The starting design is a 124-residue nanobody (VHH) that sits against a mostly loop-built surface of a bacterial Mutator family transposase, possibly just one domain of that protein. All the structures and outcomes here are computed, and none has been tested at the bench.

Target: MSEITETLREEYEAFRSRSLAEHDLVYLFLDAVFEPLRRTGTTREGILCAWGITVEGRRVLLHLALGNKESYANWLEFLRDMVSRGLEPPLTVTTDGAPGLIRAVEDMWPKSLRVRCWAHKARNVLDKVPEEMRPEVKAHLAAVREAPTHADGREAARRFVERFERDYPSAVRTFTDDLEPASTT

Starting nanobody: QVQLQESGGGLVQPGGSLRLSCAASGRISRLSSMGWFRQAPGKGREFVASILLLDGNTDYTDSVKGRFTISRDNAKNTMYLQMNNLKPEDTATYYCARNKFYSLDRDESEYDHWGQGTQVTVSS

The two are predicted to dock like this:
Amino acid sequence: MSEITETLREEYEAFRSRSLAEHDLVYLFLDAVFEPLRRTGTTREGILCAWGITVEGRRVLLHLALGNKESYANWLEFLRDMVSRGLEPPLTVTTDGAPGLIRAVEDMWPKSLRVRCWAHKARNVLDKVPEEMRPEVKAHLAAVREAPTHADGREAARRFVERFERDYPSAVRTFTDDLEPASTT
Amino acid sequence: QVQLQESGGGLVQPGGSLRLSCAASGRISRLSSMGWFRQAPGKGREFVASILLLDGNTDYTDSVKGRFTISRDNAKNTMYLQMNNLKPEDTATYYCARNKFYSLDRDESEYDHWGQGTQVTVSS
């Protein structure tokens, strides 16, 4: 028991201390996974995750850390750790749209292209509606994504909110989070 | 870790040409950019040209456009500045620099590694 626990701790320490300077990232993906806390209470514990794809096409897991929520401070510390280990700015950064994450990325890598993960947003929206409603919700999400003009996209987004706000307010909140950053002129 | 070394400067008559080289020691990501700056005596350092290392897109200050060409050879880890139709106003110390971001920036504060400079003098 103690030897297995110590071995895992040593492997994690090696992982979190290794140099990241050799990775030239075309894509960096930043995400958080929330799990119930094992302590008493209902507070969720988040695992912050960074992985990427290099110019050579390799997939690389860069960092994992605990965070109690997707706050700016937690994400900034997370990004600073990777930079301190030699990670240079990625070409693009894909986020789930959390405001704290977006701000941290803009502060750390102002020149990197920030890309919203539509597939991630769509899945989160669908998770908040009943299975029988998912085909209709998917059709509305597709209308927004595939709109031929910015104006058509805004109208499709308005119809989504109008259609689902009463019955599925949590899904609508998930859909509308950070839409303004995605509506560049 | 990255060290930059310019070469190719010298004395040349008006209308002449020079080719500056910037050799990098150490690793430079193709997802970054490089540039040339110059400083005449008693003046601030000014932007000349920049290049994106992966796709080769470039930017030039107006006074050198059409006369200067920035290029790079990623295999040799070297950047170049071909300077044609040189004028006395081009007289300066020329510096190469690296910007860790994949961006064409004119502001010297965006560049995090600098060479020591090479003198270019254009006089009759």
């Amino acid at each position: 028991m103690s030897e297995i626990t110590e071995t895992l701790r040593e492997e994690y320490e090696a992982f979190r201390s290794r140099s990241l300077a050799e990775h030239d990232l075309v894509y960096l993906f930043l995400d958080a996974v929330f799990e119930p806390l094992r302590r008493t209470g209902t507070t969720r514990e988040g695992i912050l995750c960074a992985w990427g794809i290099t110019v050579e096409g390799r997939r690389v897991l860069l960092h994992l850390a605990l965070g109690n929520k997707e706050s700016y401070a937690n994400w900034l510390e997370f990004l600073r750790d990777m930079v301190s280990r030699g990670l240079e700015p990625p070409l693009t950064v894909t986020t789930d749209g959390a405001p704290g994450l977006i701000r941290a990325v803009e502060d750390m890598w102002p020149k990197s292209l920030r890309v919203r993960c539509w597939a991630h947003k769509a899945r989160n929206v669908l998770d908040k509606v009943p299975e029988e409603m998912r085909p209709e919700v998917k059709a509305h999400l597709a209308a927004v994504r595939e709109a031929p003009t910015h104006a058509d996209g805004r109208e499709a987004a308005r119809r989504f909110v109008e259609r689902f706000e009463r019955d599925y307010p949590s899904a609508v909140r998930t859909f509308t989070d950070d839409l303004e950053p995605a509506s560049t002129t | 870790q990255v060290q930059l070394q310019e070469s190719g400067g010298g004395l040349v008559q008006p209308g002449g040409s020079l080719r500056l080289s910037c050799a990098a020691s150490g690793r430079i990501s193709r997802l970054s950019s490089m540039g040339w700056f110059r400083q005449a005596p008693g003046k601030g350092r000014e932007f000349v040209a920049s290049i994106l290392l992966l796709d080769g897109n470039t930017d030039y200050t107006d006074s050198v456009k059409g006369r200067f060409t920035i290029s790079r050879d990623n295999a040799k880890n070297t950047m170049y500045l071909q300077m044609n139709n040189l004028k006395p106003e081009d007289t300066a110390t020329y510096y190469c620099a690296r910007n860790k971001f994949y961006s064409l920036d004119r502001d010297e504060s965006e560049y995090d590694h600098w060479g020591q400079g090479t003198q270019v003098t254009v006089s009759s």

Numbering runs sequentially along each chain, with no antibody scheme. In CDR1, R27 hydrogen-bonds to the backbone of target A21 and E22 and forms a salt bridge with target D24, which S29 also hydrogen-bonds. The binder's L31 rests against target D24, L25, V26 and V55.

In CDR3, F101 lies across target P89, W109, P110 and K111, while K100 leans on target P89 and Y102 on target L91. Salt bridges join R98 to target E88 and D105 to target K111. Each variant is built on, and compared with, the best design so far, the incumbent.

L31->I is predicted to improve binding. This CDR1 side chain keeps target D24 and V55 but trades L25 and V26 for L91, and the binder's R30 gains contact with V55. Isoleucine has leucine's size and hydrophobicity but branches nearer the backbone, so the gain probably comes from shape. This variant becomes the incumbent.

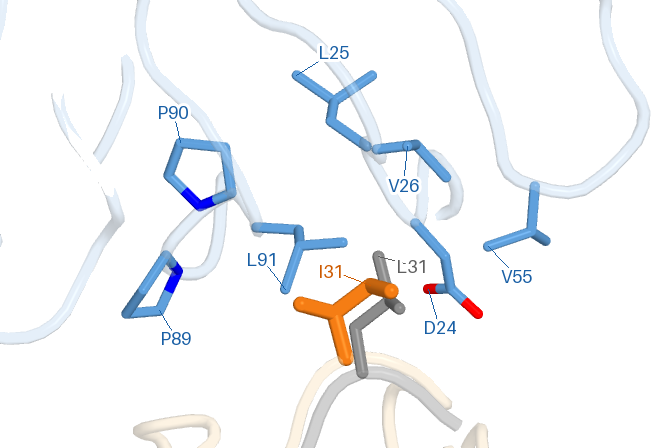
L31->I among target D24, L25, V26, V55 and L91, with the old side chain in gray, the new one in orange and target residues in blue. Dashes in these pictures mark polar contacts in a single prediction; the text counts only contacts that most of the models share.

S29->G makes no real difference to predicted binding. Without the hydroxyl, the hydrogen bond to target D24 goes. The neighbouring R30 settles against D24 but gives up a salt bridge to target E56. The serine's bond seems dispensable, though S29 stays.

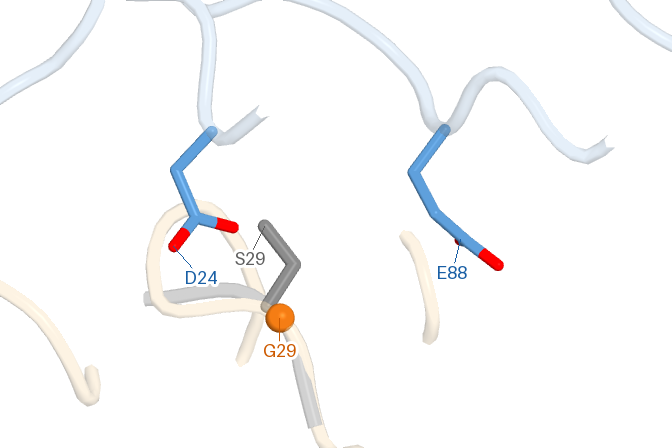
S29->G beside target D24 and E88.

S29->F + F101->L is expected to hurt badly. F29 replaces the hydrogen bond with bulk against target D24, E88 and P89, while L101 loses target P89 and P110 and holds only K111. Despite some new contacts elsewhere, CDR3 also loses the R98 and D105 salt bridges and the K100 contact. Either crowding at 29 or the missing ring at 101 could be responsible.

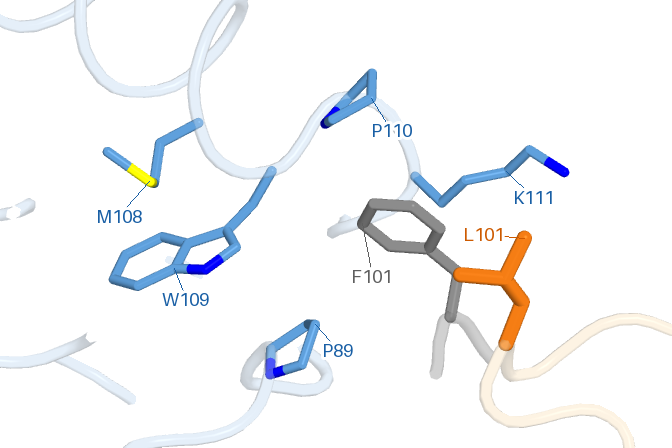
F101->L with target P89, W109, P110 and K111.

K100->M leaves predicted binding about level. Methionine lies against target P89 just as lysine does, which suggests that this CDR3 position contributes through its carbon chain more than its charge. The incumbent keeps K100.

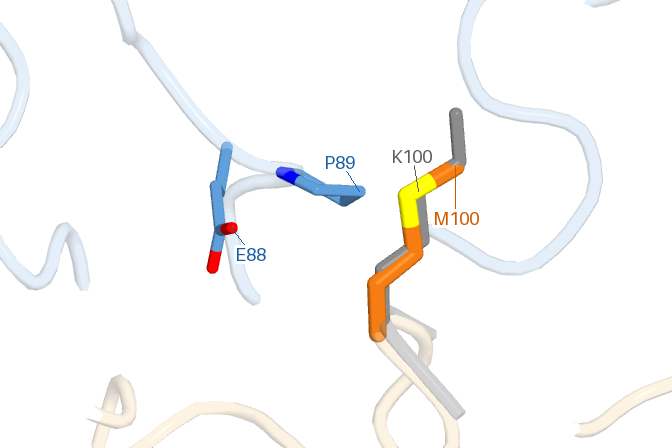
K100->M next to target E88 and P89.

L54->I + D105->E gives a poorer predicted binder. In CDR2, either residue at 54 only grazes target V55. E105 preserves the salt bridge to target K111, and S29 gains contact with target E88. These contacts don't explain the drop, and neither mutation can be singled out.

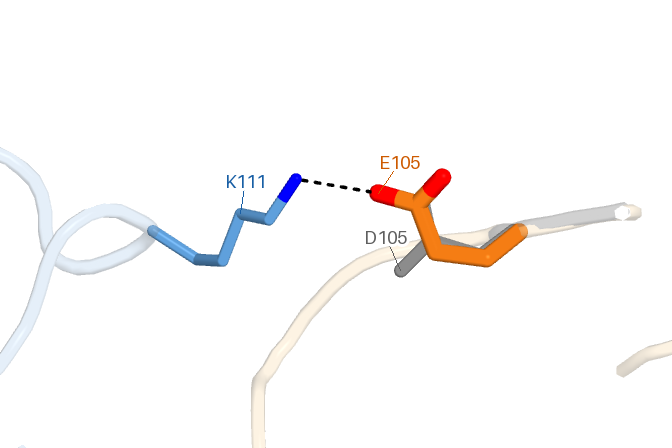
D105->E and target K111.

I31->F is predicted to impair binding severely. The ring retains target D24, V55 and L91 and adds L25 and V26, while S29 again reaches target E88. Touching more residues need not mean fitting better: a rigid ring may be too large for a site that suits isoleucine.

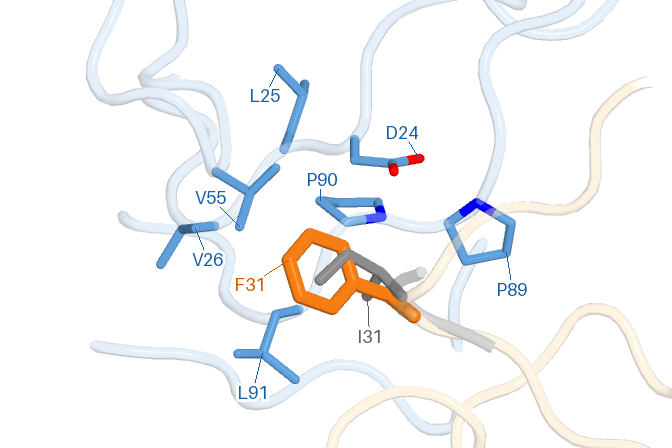
I31->F among target D24, L25, V26, V55 and L91.

R98->S + S103->Y makes a much poorer predicted binder, with no reliable placement on the target. Serine cannot reproduce R98's salt bridge to target E88, and tyrosine adds bulk where S103 only brushes target K111. Either CDR3 change could be the cause.

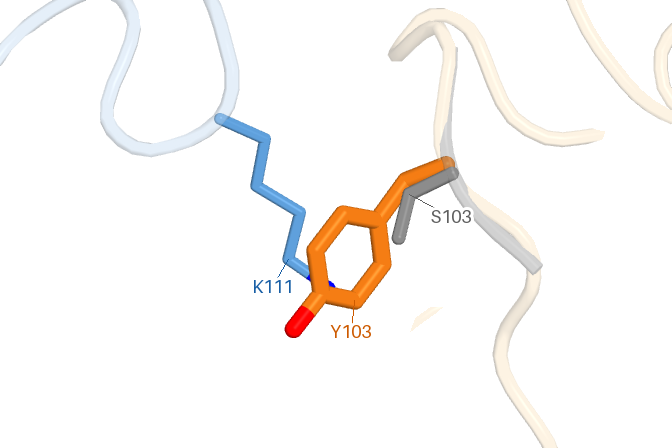
S103->Y near target K111, with the variant laid onto the earlier design's pose.

R27->Y + I31->D is expected to hurt greatly, and its binding mode is also uncertain. Tyrosine removes the positive charge paired with target D24, while aspartate brings a negative charge to a position touching that same acid and the hydrophobic V55 and L91. Both look unfavorable, but their effects can't be separated.

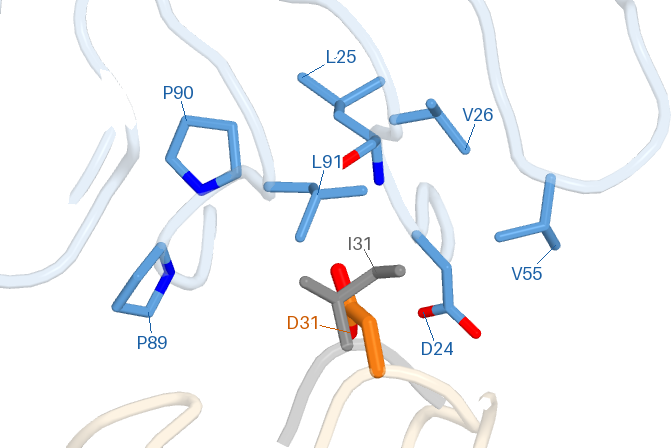
I31->D laid onto the earlier design's pose, near target D24, V55 and L91.

E110->L is expected neither to help nor to hurt. In the incumbent, this CDR3 glutamate forms a salt bridge with target K111, which leucine hardly reaches. The binder's D105 still pairs with that lysine, perhaps making the loss affordable. E110 is retained.

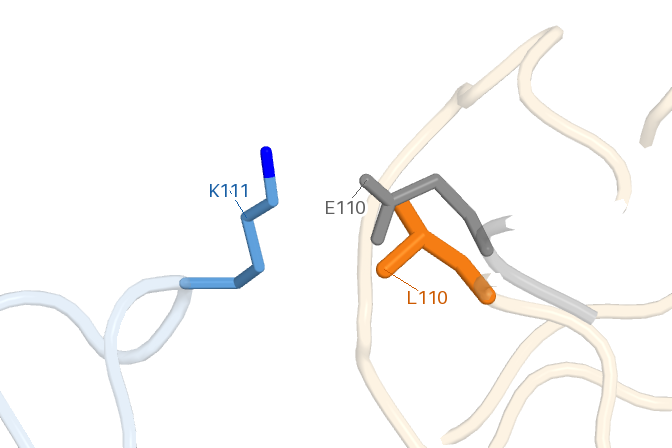
Binder mutation E110->L near target K111.

F101->Y + Y102->H yields a better predicted binder. Y101 keeps target P89, P110 and K111 and adds W109, a contact the starting design has but the incumbent lacks. The smaller H102 still meets target L91, and I31 picks up target L25 and V26. Both loops may be seating more snugly, though the credit belongs to the pair. Both mutations join L31->I in the new incumbent.

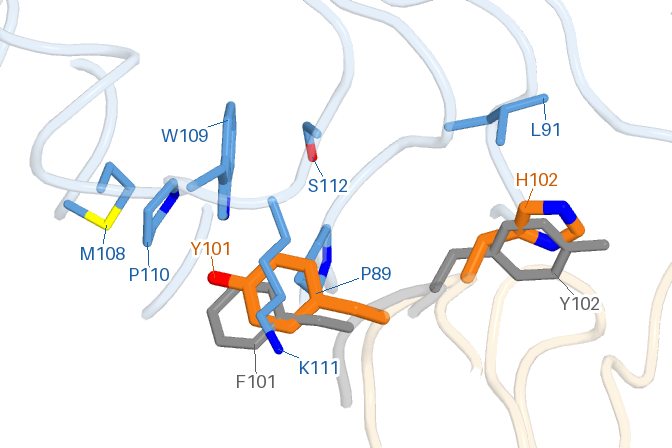
F101->Y + Y102->H against target P89, L91, W109, P110 and K111.

H102->F is predicted to impair binding. Phenylalanine still contacts target L91, and L54 gains target V55, but I31 loses target V26. A larger, wholly nonpolar ring seems less suitable here, even beside a leucine. H102 remains.

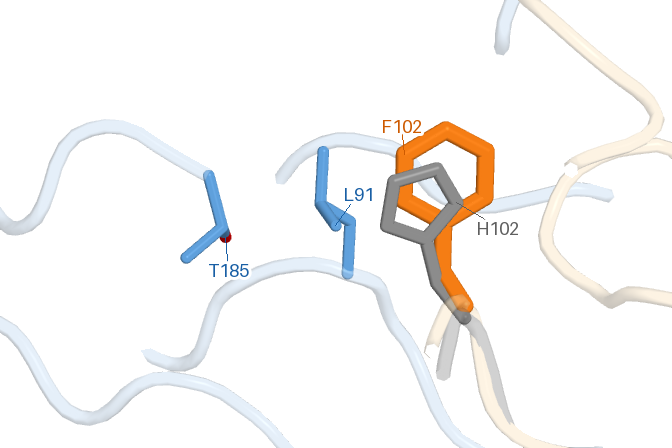
H102->F with target L91 and T185.

With I31->W, the design is a far poorer predicted binder and cannot be placed dependably. Isoleucine nestles among target D24, L25, V26 and L91, where an indole probably has no room. That agrees with the phenylalanine result.

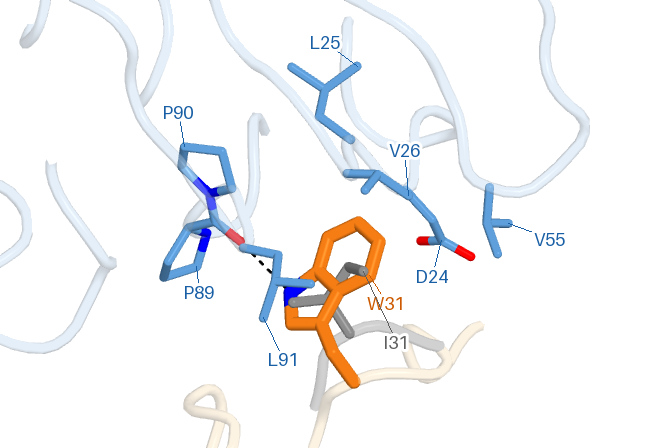
I31->W among target D24, L25, V26 and L91.

D105->W is expected to hurt. The salt bridge to target K111 disappears and the indole scarcely contacts the lysine, a loss that a new contact between L54 and target V55 does not offset. The charge pair likely matters, although the earlier E105 double mutant shows that keeping it is no guarantee.

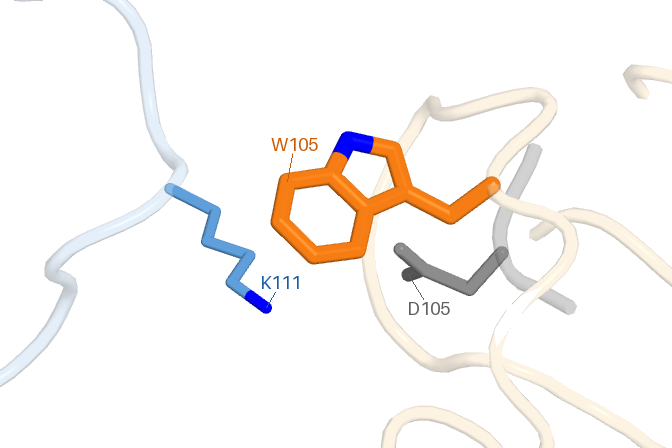
D105->W beside target K111.

R27->H leaves predicted binding essentially unchanged. Histidine still rests on target E22 and now hydrogen-bonds to D24, while arginine's salt bridge and backbone bonds are lost, as is the S29 hydrogen bond. A smaller polar partner for D24 apparently suffices, but R27 stays.

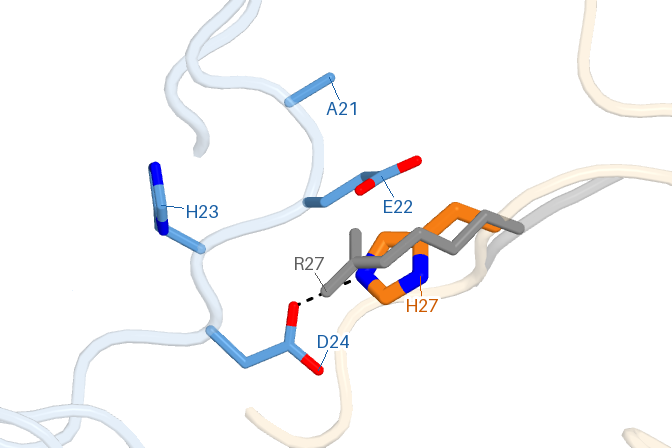
R27->H alongside target A21, E22, H23 and D24.

Y101->R is predicted to impair binding sharply. Arginine abandons target P89, W109 and P110 and touches only K111, a like charge. S103 gains contact with that lysine, but the binder's E110 loses its bridge to it and I31 loses target V26. Aromatic faces sit well against prolines, and this lone mutation suggests that the ring is a key anchor.

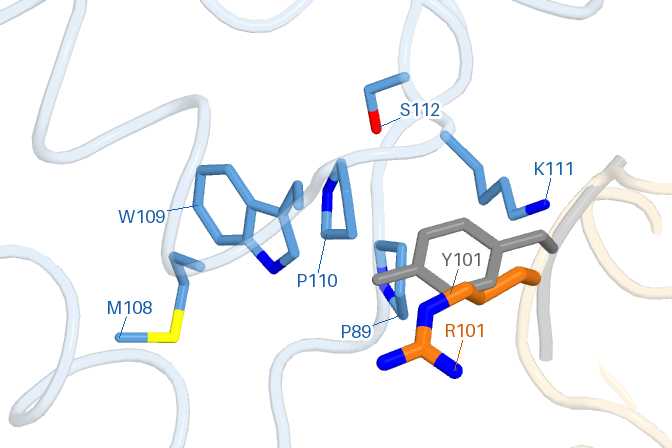
Y101->R with target P89, W109, P110 and K111.

H102->N comes out about even in predicted binding. Asparagine keeps the contact with target L91, so a ring appears unnecessary and a compact polar group enough. I31 loses target V26 here too, so that loss alone cannot explain the H102->F result. The incumbent is unchanged.

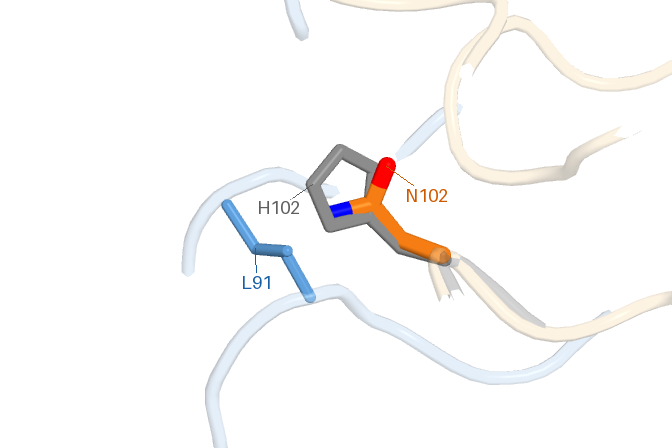
H102->N next to target L91.

The best design overall is L31->I + F101->Y + Y102->H. It is a far better predicted binder than the start, although its modelled interface is only moderately confident.

Final nanobody: QVQLQESGGGLVQPGGSLRLSCAASGRISRISSMGWFRQAPGKGREFVASILLLDGNTDYTDSVKGRFTISRDNAKNTMYLQMNNLKPEDTATYYCARNKYHSLDRDESEYDHWGQGTQVTVSS

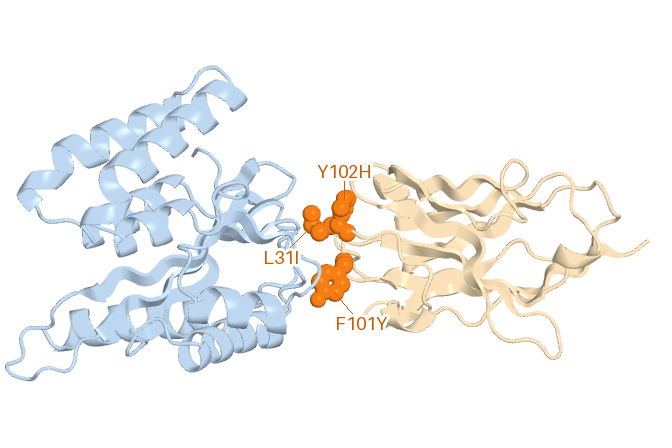
The final complex, with the target in pale blue, the binder in pale orange and side chains that differ from the start as orange spheres.

For this target, the predictions favor an interface built around binder positions 31 and 101. Position 31 wants a medium-sized aliphatic side chain, isoleucine over leucine, against target L25, V26 and L91. Position 101 wants an aromatic ring across target P89, W109, P110 and K111, with a compact polar neighbour such as histidine or asparagine at 102.

Around those anchors, the predictions favor aspartate at 105 for target K111 and a polar partner at 27 for target D24. Keeping R98 opposite target E88 is prudent, though it is never changed alone. Positions 29, 100 and 110 tolerate glycine, methionine and leucine respectively. The substitutions to avoid are large aromatics at 31, arginine at 101, phenylalanine at 102 and tryptophan at 105.